Researcher: The target is PhnG, a phosphonate C-P lyase system protein from Desulfosporosinus sp.

Target sequence: MIRKRRTMILIKGSSDVPAKLAQKIQDSYEVKTIEESNNGLVMIKVREKAKQSLFYLGEVLITECKVMINGFLGIGMVQGHQPELAYNLAVIDAAYNASLA

Starting nanobody binder, numbered sequentially: QVQLVESGGALVQPGGSLRLSCAASGFTSRIELMRWYRQAPGKEREWVAGMFVKTGSTSYEDSVKGRFTISRDDARNTVYLQMNSLKPEDTAVYYCNVKSGRSYWGQGTQVTVSS

The two are predicted to dock like this:
């Protein structure tokens, strides 16, 4: 929940905000790439309230990236093919998990 | 010692083309990500294009997509930015940025698009 909310706020802002923030982190800290940006498919699931059942609506193309800062993992995930944005979000997530300034 | 040297900046007319180069040397770890940024007078530096070295995957800022192409010469450890259909708003100092663990910056090369 917290990661999804943080990602939504960053994406809704200027397209430059994730890039600027991630770049400041990279200038100061070593970022270890765990999984370079790559495409995947995510199944869309919906819970029907009345029957409390799950069913699939379809698949969505995503780009996912994983990095590490000071031993803390960060994951970036965005809809579509967006390798730079996924990377930048992963860096921000790792820095947040590592409690960096 | 890590060194990034940009070159190829020039004065060109609108509609013209330029190719920028960034020669990377002195890296002891694998170069992971190569990027171009630019900074127009009185504005903040903005990302323009990036390339993930292992996969060759590229990304571009919307205003340059279709006009600019990032590419790499593995043998020379050099990244390029081919800029076509140049516009006055592309006028800026262009910076190379390379990530190898941390990120590193070059000194910049001036591109001016004016009639």
């Amino acid at each position: 929940m917290i990661r999804k909310r943080r990602t939504m706020i960053l994406i809704k802002g200027s397209s430059d905000v994730p890039a600027k923030l991630a770049q400041k982190i990279q200038d100061s800290y070593e970022v270890k790439t765990i999984e370079e940006s790559n495409n995947g498919l995510v199944m869309i699931k919906v819970r029907e309230k009345a029957k409390q059942s799950l069913f699939y609506l379809g698949e969505v193309l995503i780009t996912e990236c994983k990095v590490m800062i000071n031993g803390f993992l960060g994951i970036g995930m965005v809809q579509g093919h967006q390798p730079e944005l996924a990377y930048n979000l992963a860096v921000i997530d790792a820095a947040y998990n590592a409690s960096l300034a | 010692q890590v060194q990034l040297v940009e070159s190829g900046g020039a004065l060109v007319q609108p509609g013209g083309s330029l190719r920028l180069s960034c020669a990377a040397s002195g890296f002891t770890s694998r170069i992971e990500l190569m990027r171009w940024y630019r900074q127009a007078p009185g504005k903040e530096r903005e990302w323009v294009a990036g390339m993930f070295v292992k996969t060759g995957s590229t990304s571009y800022e919307d205003s340059v997509k279709g006009r600019f192409t990032i590419s790499r010469d593995d043998a020379r450890n050099t990244v390029y930015l081919q800029m076509n259909s140049l516009k006055p708003e592309d006028t800026a100092v262009y910076y190379c940025n390379v990530k190898s663990g941390r990120s590193y910056w070059g000194q910049g090369t001036q591109v001016t698009v004016s009639s």

All structures and binding changes here are computed predictions, not laboratory measurements.

What are the binder mutations Arg35 to Lys in CDR1 and Gly101 to Pro in CDR3 likely to do to binding together?

Modeller: The starting design has no reliable pose, so neither residue has known contacts. The pair likely diminishes binding. The mutant has no reliable pose either, and neither mutation can be singled out. The starting design remains the current lead.

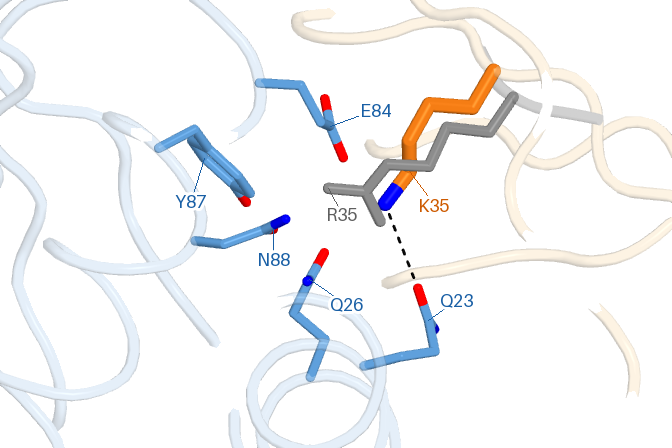
Binder Arg35 to Lys, with the old side chain gray, the new one orange, and target Gln23, Gln26, Glu84, Tyr87 and Asn88 blue. Here and below, any dashes link polar atoms that lie close in one sampled model; the text goes by what most predictions agree on, which may be fewer bonds.

Researcher: Does Lys99 to Gln, in CDR3, improve affinity?

Modeller: Lys99 has no contacts that can be trusted. Yes, predicted affinity improves, and this becomes the current lead. Gln99 rests against Gln26 on a target helix. A neutral amide may suit that spot better than a long, positively charged side chain.

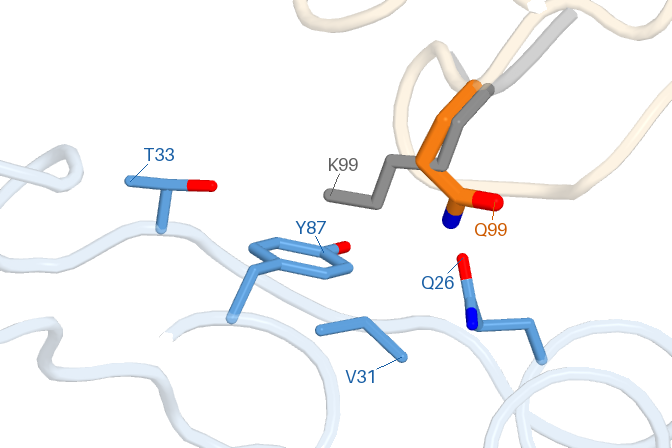
Binder Lys99 to Gln, with target Gln26, Val31, Thr33 and Tyr87.

Researcher: Is Thr55 to Ser, in CDR2, a gain-of-affinity mutation?

Modeller: Thr55 only grazes Glu36 in a target loop. Yes, modelled affinity improves, and Ser55 is kept. It hydrogen-bonds to Glu36 through both backbone and side chain, perhaps because losing the methyl lets it approach more closely. Binder Glu32, Arg35 and Glu44 gain packing on target Thr33, Tyr87 and Lys20 respectively, while binder Lys54 loses its packing on Glu36.

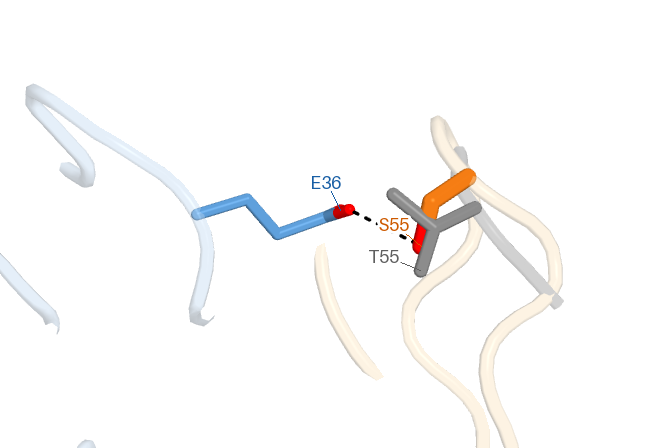
Binder Thr55 to Ser, with target Glu36.

Researcher: Say whether Gln99 to Arg hurts or helps binding.

Modeller: In the current lead, Gln99 lightly touches target Gln26, Val31 and Tyr87. The mutation is predicted to hurt, so Gln99 stays. Arg99 packs against all three and hydrogen-bonds to Tyr87 and the Gln26 backbone, but binder Glu32 loses its packing on target Thr33. Since lysine also fares worse than glutamine, a long cation seems unwelcome here despite the added contacts.

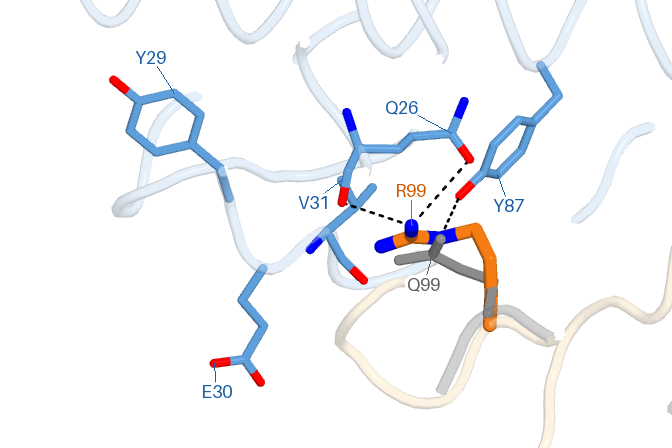
Binder Gln99 to Arg, with target Gln26, Val31 and Tyr87.

Researcher: What's Ser103 to Tyr, in CDR3, likely to do?

Modeller: Ser103 hydrogen-bonds to target Gln23 and Asp27 and packs against Gln26. The mutation likely weakens binding and is dropped. Tyr103 packs against and hydrogen-bonds to Gln26, but gives up both original bonds. Binder Gln99 gains a bond to the target Val31 backbone, while binder Arg35 loses one to target Asn88. The ring may be too bulky for this polar cluster.

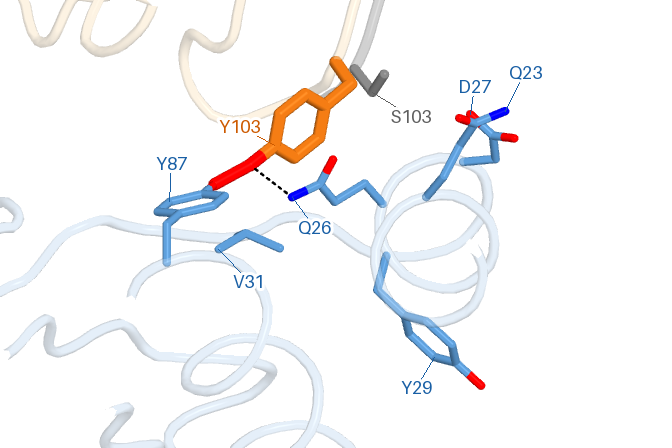
Binder Ser103 to Tyr, with target Gln23, Gln26 and Asp27.

Researcher: Tell me whether Ser59 to Ala, in CDR2, improves affinity.

Modeller: Ser59 sits against Pro83 on a target helix. No, predicted affinity drops, so serine stays. Ala59 merely brushes target Pro83 and Glu84, and binder Glu44 loses its packing on target Lys20. The hydroxyl probably helps fill this edge of the interface.

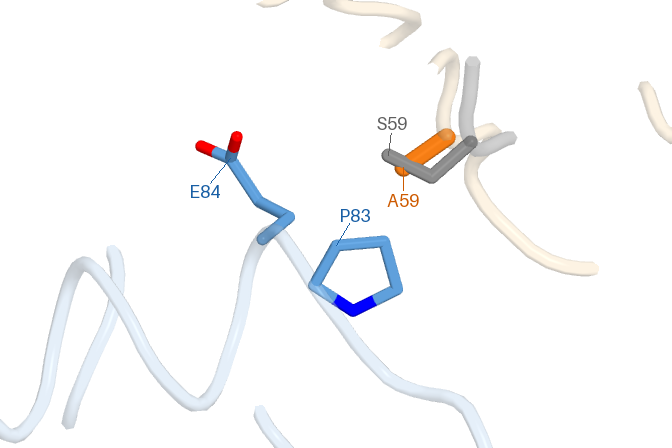
Binder Ser59 to Ala, with target Pro83 and Glu84.

Researcher: Does Val53 to Ala, also in CDR2, bring a gain in affinity?

Modeller: Val53 makes only glancing contact with target Glu36. Yes, computed affinity improves, and the mutant becomes the current lead. Ala53 touches Glu36 just as lightly, so the contacts don't explain the gain.

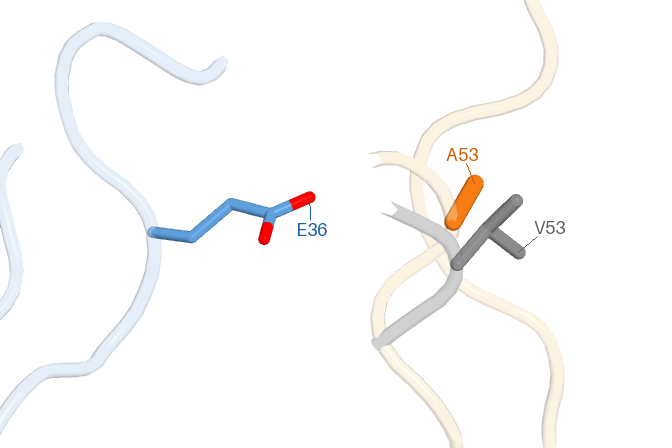
Binder Val53 to Ala, with target Glu36.

Researcher: Do Ile31 to Pro, in CDR1, and Gly101 to Arg together hurt or help?

Modeller: Ile31 has no consistent target contact, and Gly101 forms a backbone-to-backbone hydrogen bond with target Val31. Neither, by prediction, so the current lead stands. Pro31 also makes no stable contact. Arg101 keeps the backbone bond and packs against target Glu30 with a salt bridge, but lies near target Lys32, whose like charge may offset that attraction. Binder Ala53 gains a backbone bond to target Glu36.

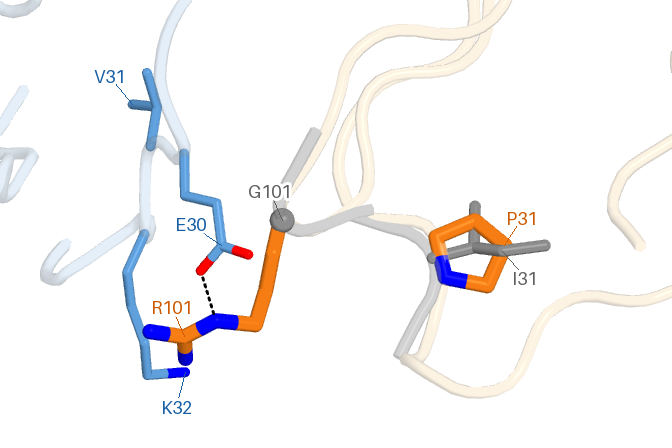
Binder Gly101 to Arg, in the mutant also carrying Ile31 to Pro, with target Glu30, Val31 and Lys32.

Researcher: What are Ser100 to Ala and Gly101 to Arg likely to do together?

Modeller: Ser100, in CDR3, has no lasting target contact, and Gly101 has its backbone bond to target Val31. Likely nothing, and neither is kept. Ala100 grazes Val31, while Arg101 retains the bond and lies against target Glu30. These additions seem too peripheral to matter.

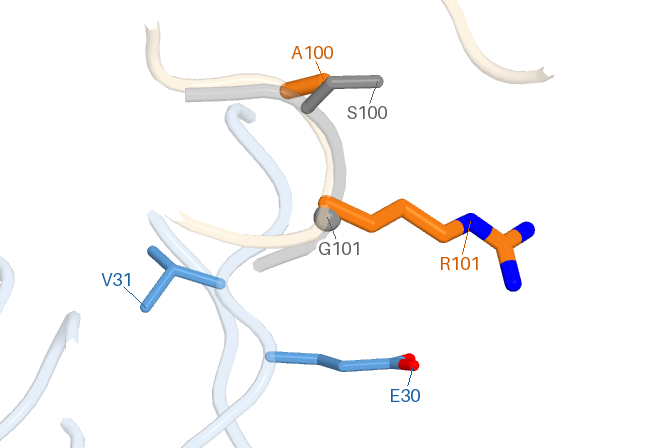
Binder Ser100 to Ala and Gly101 to Arg, with target Glu30 and Val31.

Researcher: Does Ile31 to Pro with Ser57 to Thr, in CDR2, improve affinity?

Modeller: Neither original residue touches the target consistently. Yes, predicted affinity improves, and both mutations join the current lead. Pro31 still makes no stable contact, whereas Thr57 packs against target Pro83. A methyl meeting the nonpolar proline ring is a plausible reason, but this pair doesn't separate the two effects.

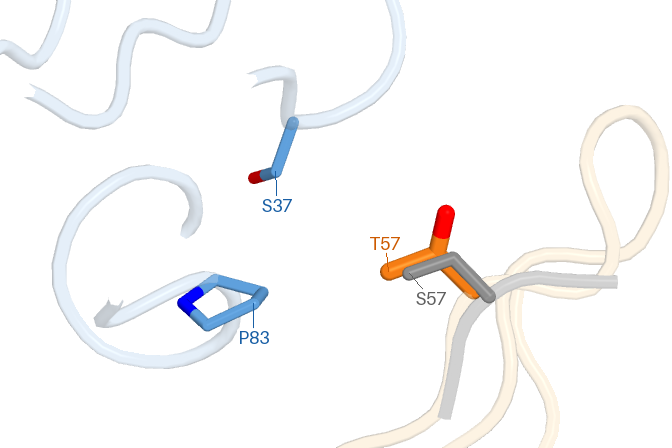
Binder Ser57 to Thr, in the mutant also carrying Ile31 to Pro, with target Ser37 and Pro83.

Researcher: Is Arg35 to Tyr a gain-of-affinity mutation?

Modeller: Arg35 hydrogen-bonds to target Gln23, Gln26 and Asn88, forms a salt bridge with Glu84 and packs against Tyr87. No, it sharply reduces predicted affinity, so arginine stays. The mutant has no reliable pose. Arginine's charged, branched tip links two target helices, a role that neutral tyrosine presumably cannot fill.

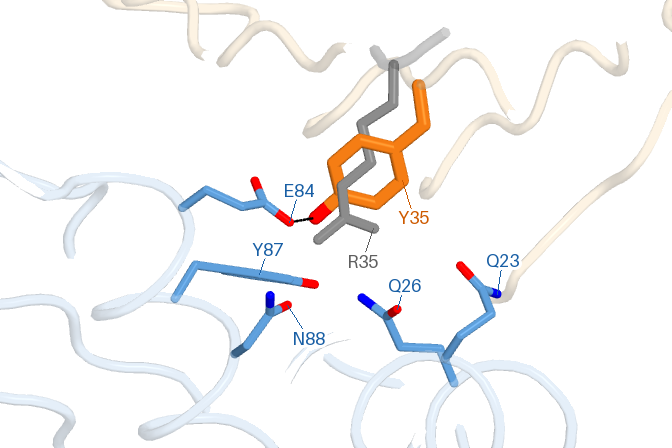
Binder Arg35 to Tyr, with target Gln23, Gln26, Glu84, Tyr87 and Asn88.

Researcher: Say whether Gly101 to Arg alone hurts or helps.

Modeller: Gly101 still bonds to target Val31, backbone to backbone. The prediction is neither, so glycine stays. Arg101 preserves that bond and adds packing on target Glu30, suggesting that the main chain does the useful work here.

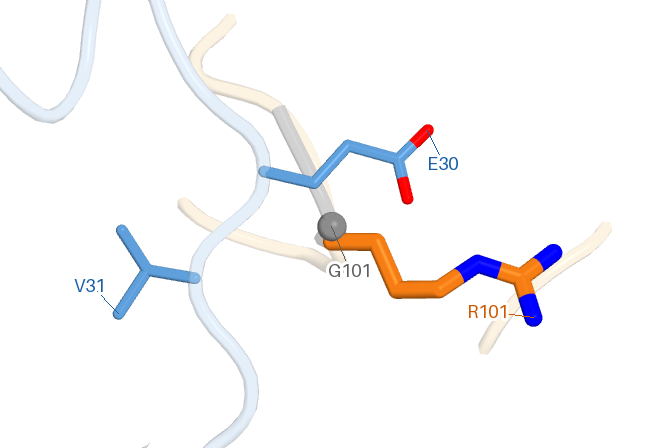
Binder Gly101 to Arg, with target Glu30 and Val31.

Researcher: What's Ser29 to Leu, in CDR1, likely to do?

Modeller: Ser29 makes no regular contact with the target. Binding likely stays about the same, and the mutation is dropped. Leu29 doesn't engage the target either, so its hydrophobic side chain probably has nothing to be buried against.

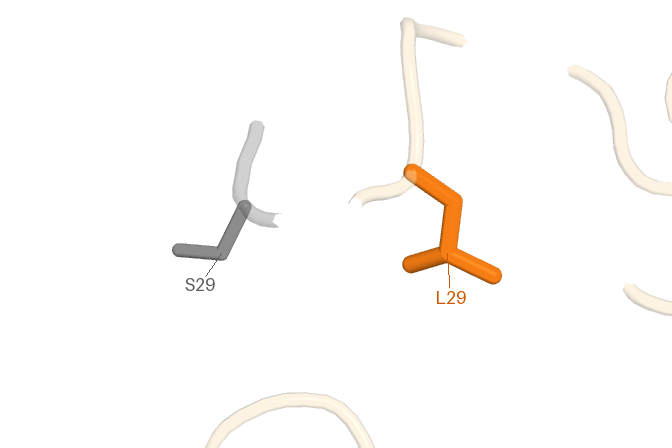
Binder Ser29 to Leu, with the old binder laid onto the new pose and no target residue near enough to draw.

Researcher: Does Ala53 to Gly improve affinity?

Modeller: Ala53 just brushes target Glu36. No, modelled affinity is steady, and alanine stays. Gly53 has the same faint contact, while binder Lys54 loses its packing on Glu36. Smallness seems to suit this position, with no further benefit below alanine's size.

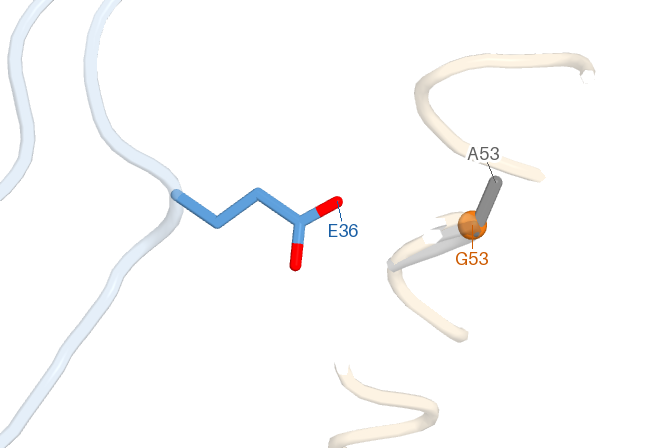
Binder Ala53 to Gly, with target Glu36.

Researcher: Is Ser103 to Asn a gain-of-affinity mutation?

Modeller: Ser103 bonds to target Gln23 and Asp27 and rests against Gln26. No, predicted affinity is essentially unchanged, so serine stays. Asn103 keeps the Gln23 bond and Gln26 packing but loses the Asp27 bond. Binder Gln99 trades its Gln26 packing for a bond to the target Val31 backbone. Given tyrosine's result, a compact polar residue that reaches Gln23 may be what counts.

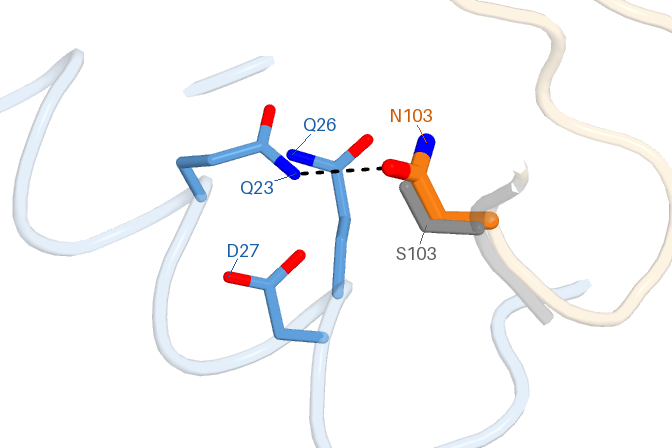
Binder Ser103 to Asn, with target Gln23, Gln26 and Asp27.

Researcher: Does Ser100 to Ala alone hurt or help?

Modeller: Ser100 has no persistent target contact. It is expected to do neither, and the current lead stands. Ala100 also lacks a stable contact, so the hydroxyl appears dispensable.

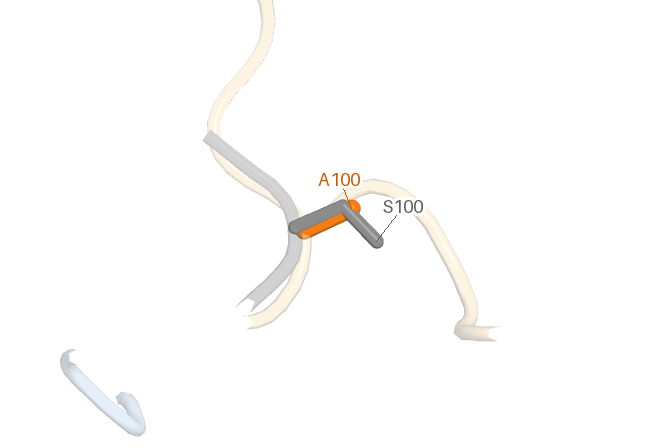
Binder Ser100 to Ala, with no target residue near enough to draw.

Researcher: What are Ser29 to Leu and Gly101 to Arg likely to do together?

Modeller: Ser29 doesn't engage the target, and Gly101 bonds to the target Val31 backbone. Likely nothing, so neither is kept. Leu29 finds no partner. Arg101 holds the backbone bond but now packs against like-charged target Lys32. Its shifting contacts across mutants suggest that it has no settled site.

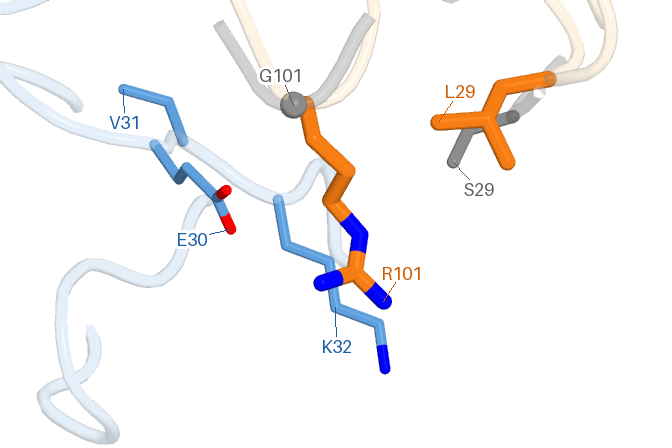
Binder Gly101 to Arg, in the mutant also carrying Ser29 to Leu, with target Glu30, Val31 and Lys32.

Researcher: Which design is best overall?

Modeller: The one carrying Ile31 to Pro, Val53 to Ala, Thr55 to Ser, Ser57 to Thr and Lys99 to Gln. It has a confident modelled interface and is predicted to bind far better than the starting design.

Its sequence is: QVQLVESGGALVQPGGSLRLSCAASGFTSRPELMRWYRQAPGKEREWVAGMFAKSGTTSYEDSVKGRFTISRDDARNTVYLQMNSLKPEDTAVYYCNVQSGRSYWGQGTQVTVSS

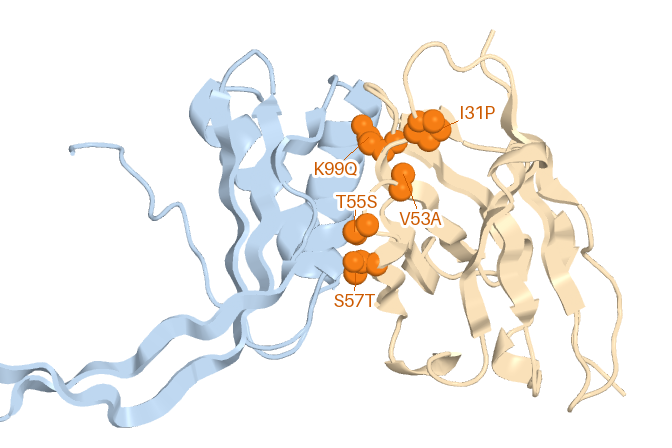
The whole final complex, with the target pale blue, the binder pale orange and the side chains that differ from the start as orange spheres.

Researcher: What does this target want from a binder?

Modeller: The predictions favor a polar network centered on binder Arg35, which reaches target Gln23, Gln26, Glu84, Tyr87 and Asn88. Around it they favor neutral Gln99 against target Gln26, a compact serine or asparagine at binder position 103 bonding to target Gln23, and a backbone at position 101 that pairs with target Val31.

In CDR2 they favor small residues: alanine or glycine at 53, Ser55 bonding to target Glu36, and Ser59 against target Pro83. Thr57 also meets Pro83, though its benefit is seen only alongside Pro31.

Several unmutated binder residues complete the modelled interface. Phe52 and Leu33 pack on target Tyr87, Trp47 on Glu84 and Arg102 on Glu30. Glu32 bonds to target Thr33, Tyr37 to Gln23, Lys54 to Glu36 and Trp105 to Asp27, while Glu44 forms a salt bridge with target Lys20.

The predictions argue against tyrosine at binder positions 35 or 103, lysine or arginine at 99, alanine at 59, and the branched Val53 and Thr55. Leu29, Ala100 and Arg101 offer no expected gain, even where they add contacts.